Target, an HNH endonuclease from Bacteroidales (possibly a single domain): MAYFIKNLQEGSRPAPIGYSSWIDYWERKTGRNAPKCHKTGCYEFATDGAHVQLEYGWDEWYIVPLCHKCNMQRGQSFVVEGPLVPVNPNNSIRW

Starting antibody Fv: VH: EVKLVESEGGLVQPGSSMKFSCTASGFDFDDYAMAWVRQVPGKGLEWVANIRIFYGKTDYLDSLKSRFIISRDNAKNILYLQMSSLKSEDTATYYCARNNPAGLLDYWGQGTTLTVSS VL: DIVMTQSQKFMSTSVGDRVSVTCKASQNIKGYLAWYQQKPGQSPKALIYSASFRDSGVPDRFTGSGSGTDFTLTINNVQSEDLAYFCQQHYGNYLTFGGGTKLEIK

The two are predicted to dock like this:
């Protein structure tokens, strides 16, 4: 499933307690491996669990595996392959 | 496979209350927003309510807000619609539907019919 | 409220034709638009999201276009099973459907 997303640049948020990274979070939530960047047409290794919103969605935040170069596209919108894993944007998580 | 199954419909009197449930399977229910949509036979679709992923955030068709309550039980994978003070205008087929992240209602139940008849 | 208008309630067509179903929003909704198909006695089926993206398994004879206020679903090679089409916006915190367009197959 392809999604038109915008990059939120929230990659400095720590993953929840019990997860080593946002990619680890995404992999355990989906039951999938994330070897490649999910941006359509990108074949680089996924290195970042990027925080995104849907360009034409509501205010929910999601995690998607991206390479660092794609994740550095601040404020840009582009197409990624799912799945997307929801994450609370207003989470005052005190872990 | 994604599956949404609404509870049995019914015939009720005006002023009555009724609760529909929708049992979800084949996906991680608590990762999706959910909706109820209704349709009078031979007519268009009318959105009733949404419930978001986090904090039970809900939105309603304004005219129904005082009488209808959407809720979810993520432990049981069930979506609910509690309807009170039912009117003949509420006669319709009610569909449970899943919102994908892009706001599309990508999977729909088979529908369940409510008849409110004096 | 955002009103979605499908000005053509009925369209006569033939199998194999190309038809365009239109939908107009009462205000700018950017690309917050979806299209659905409904056959008699069945639940709606998702076709298009974000104005122009096909849902999984939707044939490429269905094409969504437009942004802002004016949106089009183009159906190439109309089949005998193509019946009713609805647009839907979700720009606000709520969803509004168009009134629907029924294809009448000759």
């Amino acid at each position: 499933m392809a999604y038109f997303i915008k990059n939120l640049q929230e990659g400095s948020r720590p993953a929840p307690i019990g997860y080593s990274s946002w990619i680890d979070y995404w992999e355990r939530k989906t039951g999938r491996n994330a070897p490649k960047c999910h941006k359509t047409g990108c074949y680089e290794f996924a290195t970042d669990g990027a925080h995104v919103q849907l360009e034409y969605g509501w205010d929910e935040w999601y995690i998607v595996p991206l390479c660092h170069k794609c994740n550095m596209q601040r404020g840009q919108s582009f197409v990624v392959e799912g799945p997307l894993v929801p994450v609370n944007p207003n989470n005052s998580i005190r872990w | 496979e994604v599956k949404l199954v609404e509870s049995e419909g019914g015939l009720v009197q005006p002023g009555s209350s009724m609760k529909f449930s929708c049992t979800a399977s084949g996906f991680d229910f608590d990762d999706y927003a959910m909706a109820w949509v209704r349709q009078v036979p031979g007519k268009g679709l009318e959105w009733v309510a949404n419930i978001r992923i986090f904090y039970g955030k809900t939105d309603y068709l304004d005219s129904l807000k005082s009488r209808f309550i959407i809720s979810r039980d993520n432990a049981k994978n069930i979506l609910y619609l509690q309807m009170s003070s039912l009117k003949s205008e509420d006669t319709a087929t009610y569909y449970c539907a899943r919102n994908n992240p892009a706001g599309l209602l990508d999977y729909w139940g088979q529908g369940t019919t409510l008849t409110v008849s004096s | 409220d955002i009103v979605m208008t499908q000005s053509q309630k009925f369209m006569s067509t033939s199998v194999g034709d190309r038809v365009s179903v239109t939908c107009k929003a009462s205000q700018n909704i950017k690309g917050y638009l979806a299209w659905y198909q409904q056959k008699p006695g069945q639940s709606p089926k998702a076709l298009i999201y974000s104005a122009s993206f096909r849902d999984s398994g939707v044939p490429d004879r269905f094409t969504g276009s437009g942004s802002g206020t004016d949106f089009t679903l183009t159906i190439n090679n109309v089949q005998s099973e193509d019946l009713a089409y609805f647009c839907q916006q979700h720009y606000g915190n709520y969803l509004t459907f168009g009134g629907g367009t029924k294809l009448e197959i000759k």

The site combined a hydrophobic strand surface (Tyr3, Phe4, Leu54, Tyr62, Val79), an aromatic and acidic loop from Glu55 to Glu60, a loop around Pro86, and Lys29 on a helix. Antibody residues are marked HC (heavy chain) or LC (light chain) and numbered sequentially along each chain; unmarked residues belong to the target. All structures and binding effects here were computed, and none was measured. Each mutant was built on the best design so far and compared with it.

HC Arg52→Lys, in CDR-H2, left predicted affinity about the same. The arginine had rested against Trp58 and formed salt bridges with Asp59 and Glu60. Lysine kept the tryptophan contact and the positive charge but lost the bridges, suggesting that those particular pairings were dispensable. The starting design was retained.

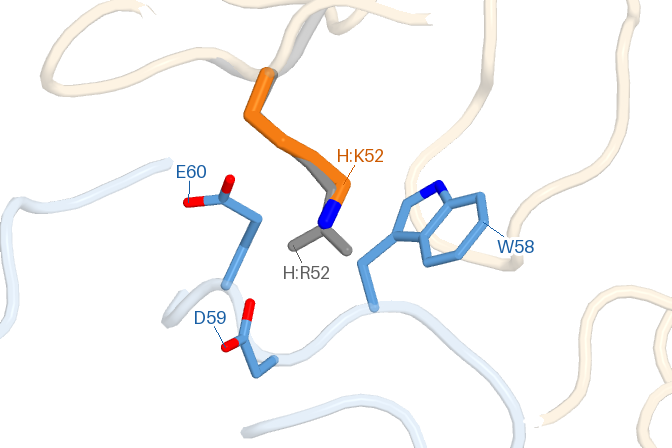
HC Arg52→Lys beside Trp58, Asp59 and Glu60, with the old side chain in gray, the new one in orange and target residues in blue. Throughout, dashed lines are the polar contacts of just the one model drawn; the text counts only contacts that most of the models share.

HC Asp28→Ser, in CDR-H1, made little difference to predicted binding and was not kept. The salt bridge to Lys29 disappeared, and serine found no steady partner. HC Asp31, which also paired with that lysine, may have been sufficient, or a new hydrogen bond from HC Tyr55 to Ser92 may have compensated.

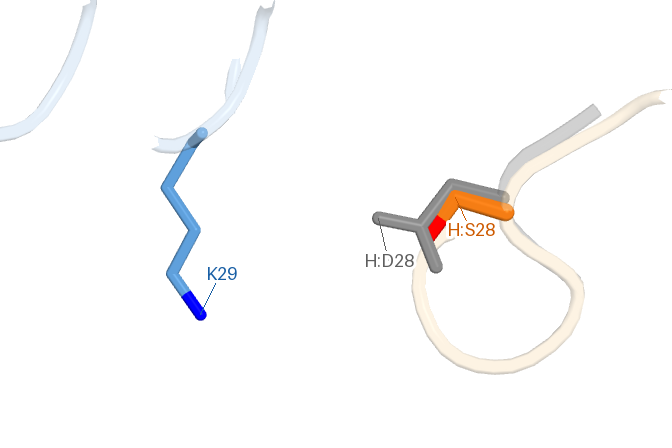
HC Asp28→Ser near Lys29.

The LC His90→Tyr mutant was expected to bind about as well as the starting design. This CDR-L3 histidine had hydrogen-bonded to the Tyr56 backbone, whereas tyrosine only grazed Tyr56 and Trp58. A new contact between HC Ala33 and Trp58 perhaps offset the loss. Histidine stayed.

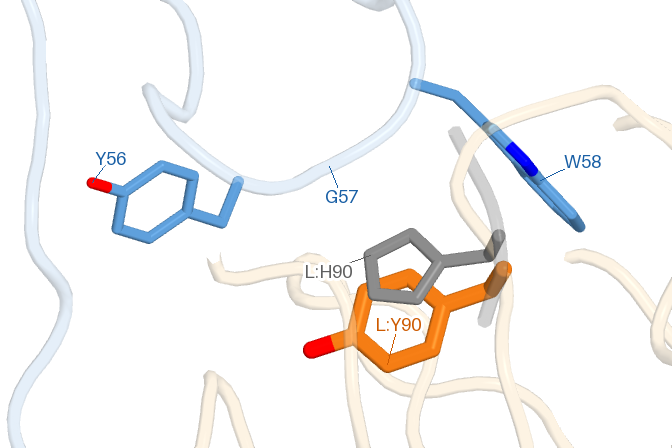
LC His90→Tyr with Tyr56, Gly57 and Trp58.

With LC Leu95→Ile, also in CDR-L3, predicted affinity increased. Both side chains lay against Trp58, so the contacts alone did not explain the gain. Isoleucine branches closer to the backbone and may have fitted the indole ring more snugly. This mutant became the best design so far.

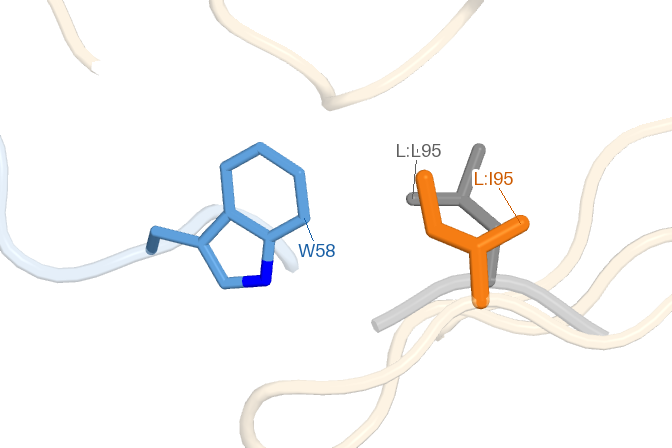
LC Leu95→Ile next to Trp58.

HC Arg52→Leu was predicted to weaken binding and was dropped. Leucine lost the salt bridges and the Trp58 contact, and only brushed Glu60. Elsewhere, the HC Ile53 backbone gained a hydrogen bond to Glu60 and LC Asn93 met Trp58, while LC Tyr32 left Gly57. Since lysine had been tolerated, the position appeared to need a long, positive side chain that could lie along the tryptophan beside the acidic residues.

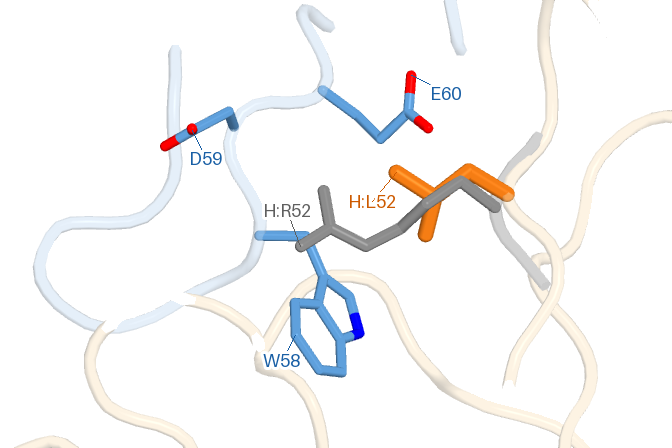
HC Arg52→Leu with Trp58, Asp59 and Glu60.

HC Pro101→Tyr, in CDR-H3, caused a large decrease in predicted affinity. Proline had nestled among Tyr3, Leu54, Tyr62 and Leu84. Tyrosine kept the first three contacts and exchanged the nonpolar one with Leu84 for a hydrogen bond to its backbone, while HC Asp28 lost its bridge to Lys29. The larger ring may have crowded the patch, or the loop may have depended on proline's rigidity. Proline was retained.

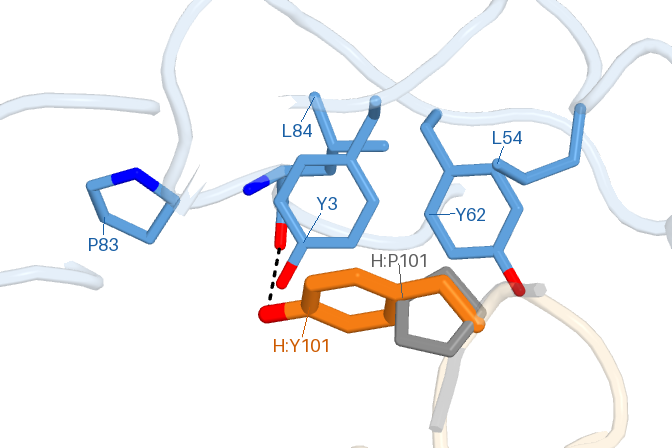
HC Pro101→Tyr among Tyr3, Leu54, Tyr62, Pro83 and Leu84.

The HC Asn50→Asp mutant was expected to be a much weaker binder and was set aside. In the best design so far, this CDR-H2 asparagine made only marginal contact with Trp58, and aspartate sat more fully against it. The two side chains are nearly the same size, so charge was the likely problem. A carboxylate is costly to shield from water beside an aromatic ring, and Asp59 and Glu60 could have repelled it.

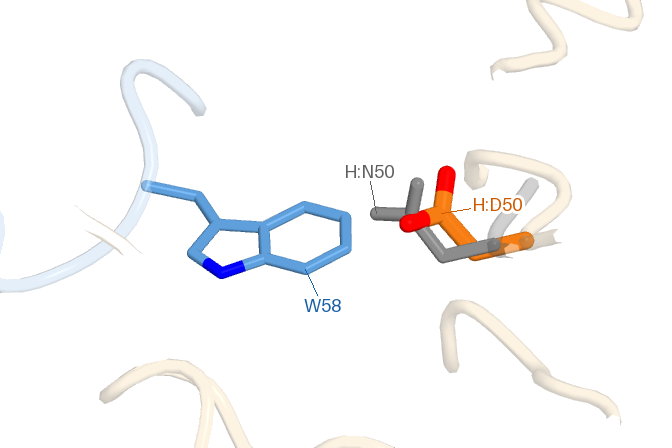
HC Asn50→Asp beside Trp58.

Predicted affinity fell with LC Gly31→Tyr, in CDR-L1. Glycine had just skimmed Tyr56, whereas tyrosine reached Phe4. The heavy chain gained contacts with Trp58, Glu60 and Pro89, but HC Arg52 lost its salt bridge to Glu60, and both HC Pro101 and HC Ala102 left Leu54. Making room for the ring apparently shifted the antibody at the expense of CDR-H3. Glycine stayed.

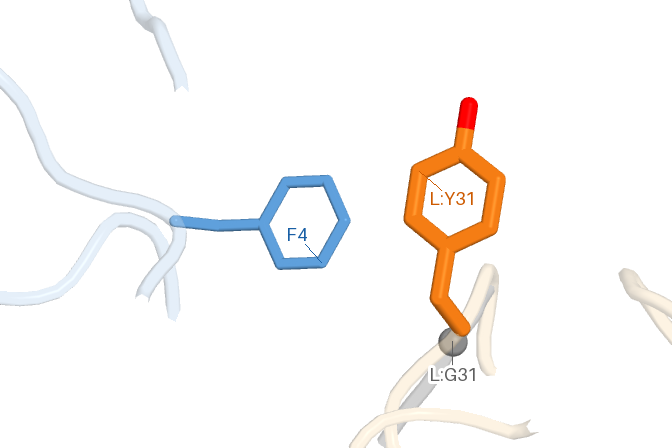
LC Gly31→Tyr near Phe4, with the old binder laid onto the new pose.

LC Phe53→Asn, in CDR-L2, gave a weaker predicted binder and was not carried forward. Phenylalanine had covered Ala2, Phe4 and Val79, while the small, polar asparagine held no steady contact, probably leaving that hydrophobic surface exposed. The HC Ile53 backbone gained a hydrogen bond to Glu60, but HC Ala102 parted from Leu54 and LC Tyr32 from Gly57.

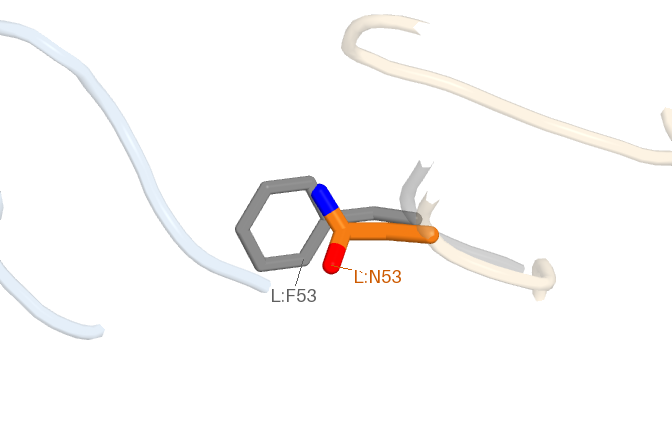
LC Phe53→Asn, with the old binder laid onto the new pose and no target residue close enough to be drawn.

HC Asp31→Gly, in CDR-H1, decreased predicted affinity. Aspartate had paired with Lys29 and leaned on Pro86; glycine kept only a faint contact with the proline. The HC Asp28 bridge vanished too, as did the contact between LC Tyr32 and Gly57. Unlike the mutation at HC 28, this one left Lys29 without an acidic partner, which may explain the cost. It was discarded.

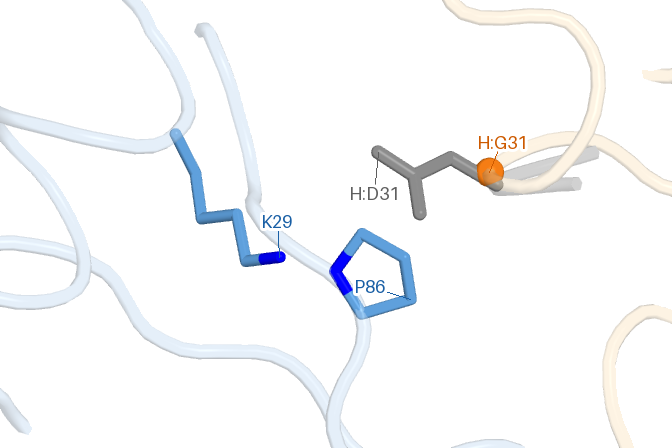
HC Asp31→Gly with Lys29 and Pro86.

Predicted binding was essentially unchanged by LC Ser50→Thr, in CDR-L2. The added methyl group turned a glancing contact with Tyr56 into a fuller one, but HC Ala102 lost Leu54, and the two effects may have cancelled. Serine was kept.

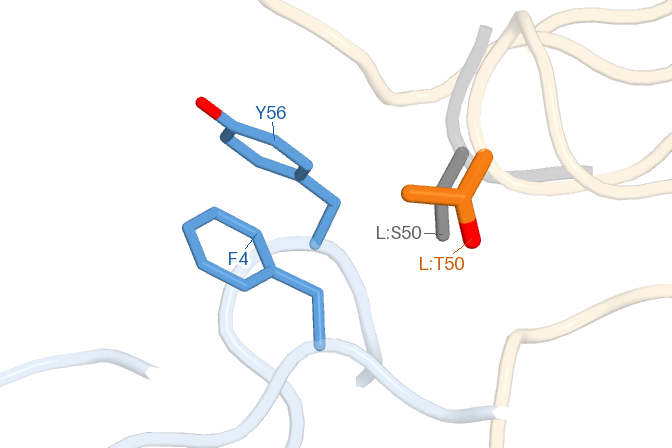
LC Ser50→Thr near Phe4 and Tyr56.

LC Phe53→Met was predicted to weaken binding. Although hydrophobic, methionine did not hold the contacts with Ala2, Phe4 and Val79. The HC Asp28 bridge to Lys29 and the LC Lys30 contact with Tyr56 were also lost. Together with the asparagine mutant, this suggested that the patch suited a broad, rigid aromatic ring, and phenylalanine remained.

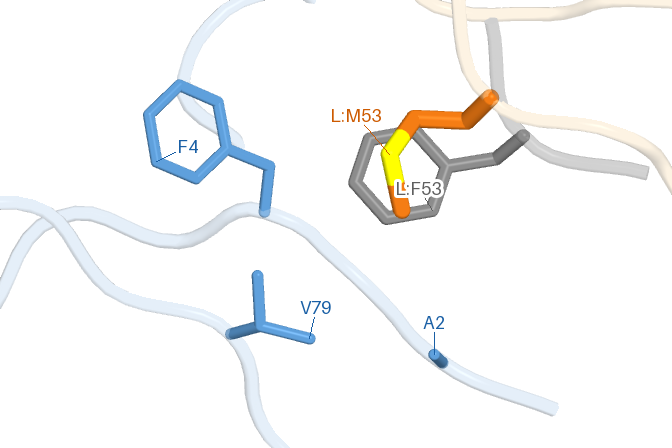
LC Phe53→Met with Ala2, Phe4 and Val79.

The HC Ala33→Ser mutant was expected to be a stronger binder. Alanine at this CDR-H1 position had no steady target contact, and serine added a hydrogen bond to Glu60. A hydroxyl plausibly suited the spot because it could engage the carboxylate with very little extra bulk. This became the best design so far, carrying LC Ile95 and HC Ser33.

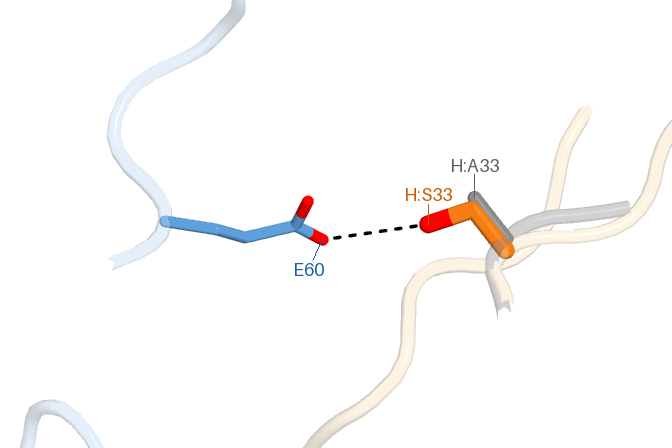
HC Ala33→Ser beside Glu60.

HC Asp30→Glu, also in CDR-H1, had no appreciable effect on predicted affinity and was not adopted. Aspartate had no steady partner, and the longer glutamate reached only the edge of Lys29. With two aspartates already serving that lysine, another acid probably had little to add.

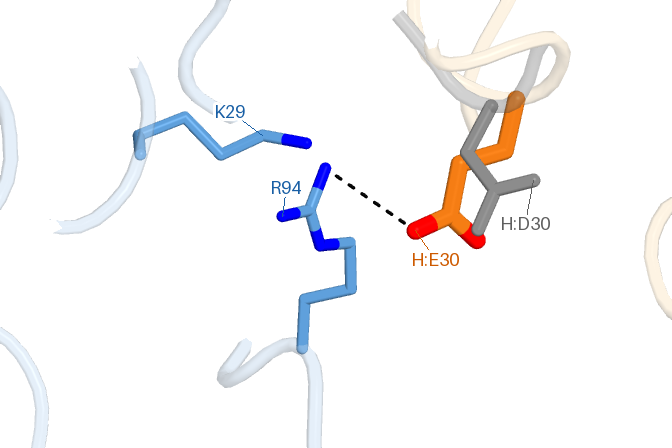
HC Asp30→Glu near Lys29 and Arg94.

With HC Asp31→Phe, predicted affinity decreased. The ring lay against Lys29 and Pro86 but could not form a salt bridge. LC Ser50 gained contact with Tyr56, while LC Tyr32 lost both Gly57 and its hydrogen bond to the Glu55 backbone, and LC Phe53 lost Ala2. Glycine and phenylalanine had both fared worse, pointing to charge more than size as the requirement here. Aspartate stayed.

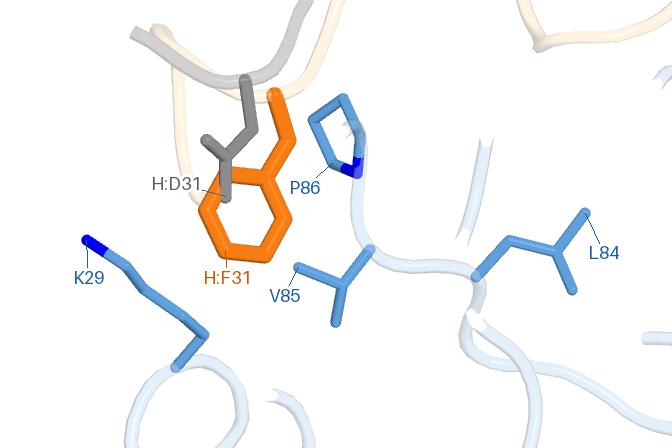
HC Asp31→Phe with Lys29, Leu84, Val85 and Pro86.

HC Gly103→Val, in CDR-H3, was predicted to strengthen binding and was kept. Glycine had made no steady contact, whereas valine settled against Gly57 and Trp58, probably filling a gap beside the target loop with nonpolar surface. LC Ser50 also gained contact with Tyr56, and LC Ser56 with Met1.

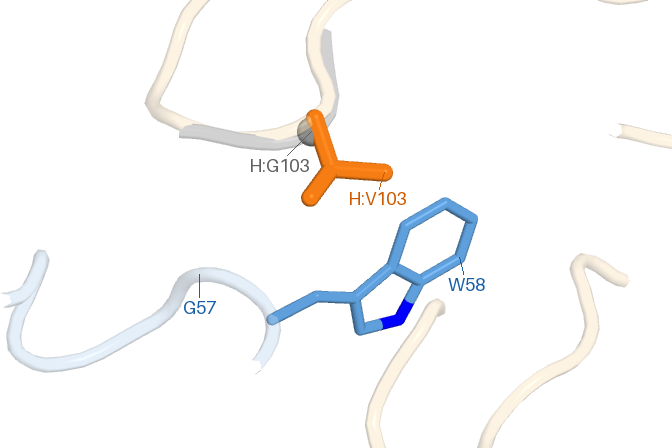
HC Gly103→Val next to Gly57 and Trp58.

The best design overall combined LC Leu95→Ile, HC Ala33→Ser and HC Gly103→Val. It was expected to be a much stronger binder than the starting antibody, and its interface was modelled with confidence. The hydrogen bond from HC Ser33 to Glu60 was not among its contacts, so that explanation remained tentative.

Final design: VH: EVKLVESEGGLVQPGSSMKFSCTASGFDFDDYSMAWVRQVPGKGLEWVANIRIFYGKTDYLDSLKSRFIISRDNAKNILYLQMSSLKSEDTATYYCARNNPAVLLDYWGQGTTLTVSS VL: DIVMTQSQKFMSTSVGDRVSVTCKASQNIKGYLAWYQQKPGQSPKALIYSASFRDSGVPDRFTGSGSGTDFTLTINNVQSEDLAYFCQQHYGNYITFGGGTKLEIK

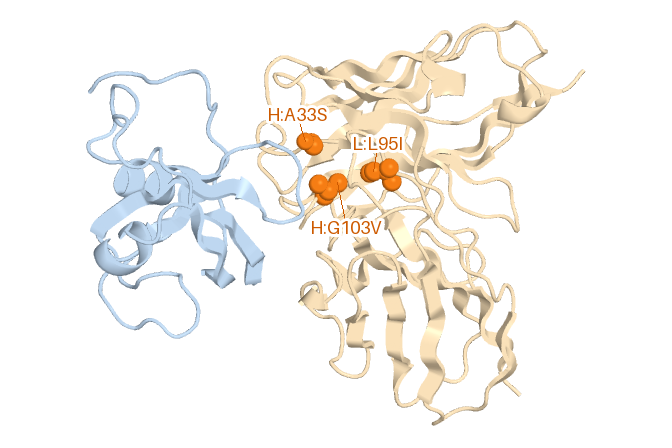
The whole final complex, with the target in pale blue, the binder in pale orange and side chains that differ from the start as orange spheres.

The predictions favored a binder that surrounded Trp58 closely, with branched hydrophobic residues at LC 95 and HC 103, neutral asparagine at HC 50, and a long, positive side chain at HC 52. Nearby, they preferred a small hydroxyl at HC 33. The hydrophobic strand surface was best served by compact proline at HC 101 and an aromatic ring at LC 53, and Lys29 by an acid at HC 31, with HC 28 and HC 30 more tolerant. HC Ile53, HC Phe54 and HC Tyr55 held the Pro86 loop, and LC Tyr32 and LC Tyr49 bonded to the target backbone, though none of these was mutated. The changes to avoid, by these predictions, were above all a negative charge at HC 50 and a bulky ring at HC 101, followed by bulk at LC 31, loss of the charge at HC 31 or HC 52, and loss of the ring at LC 53.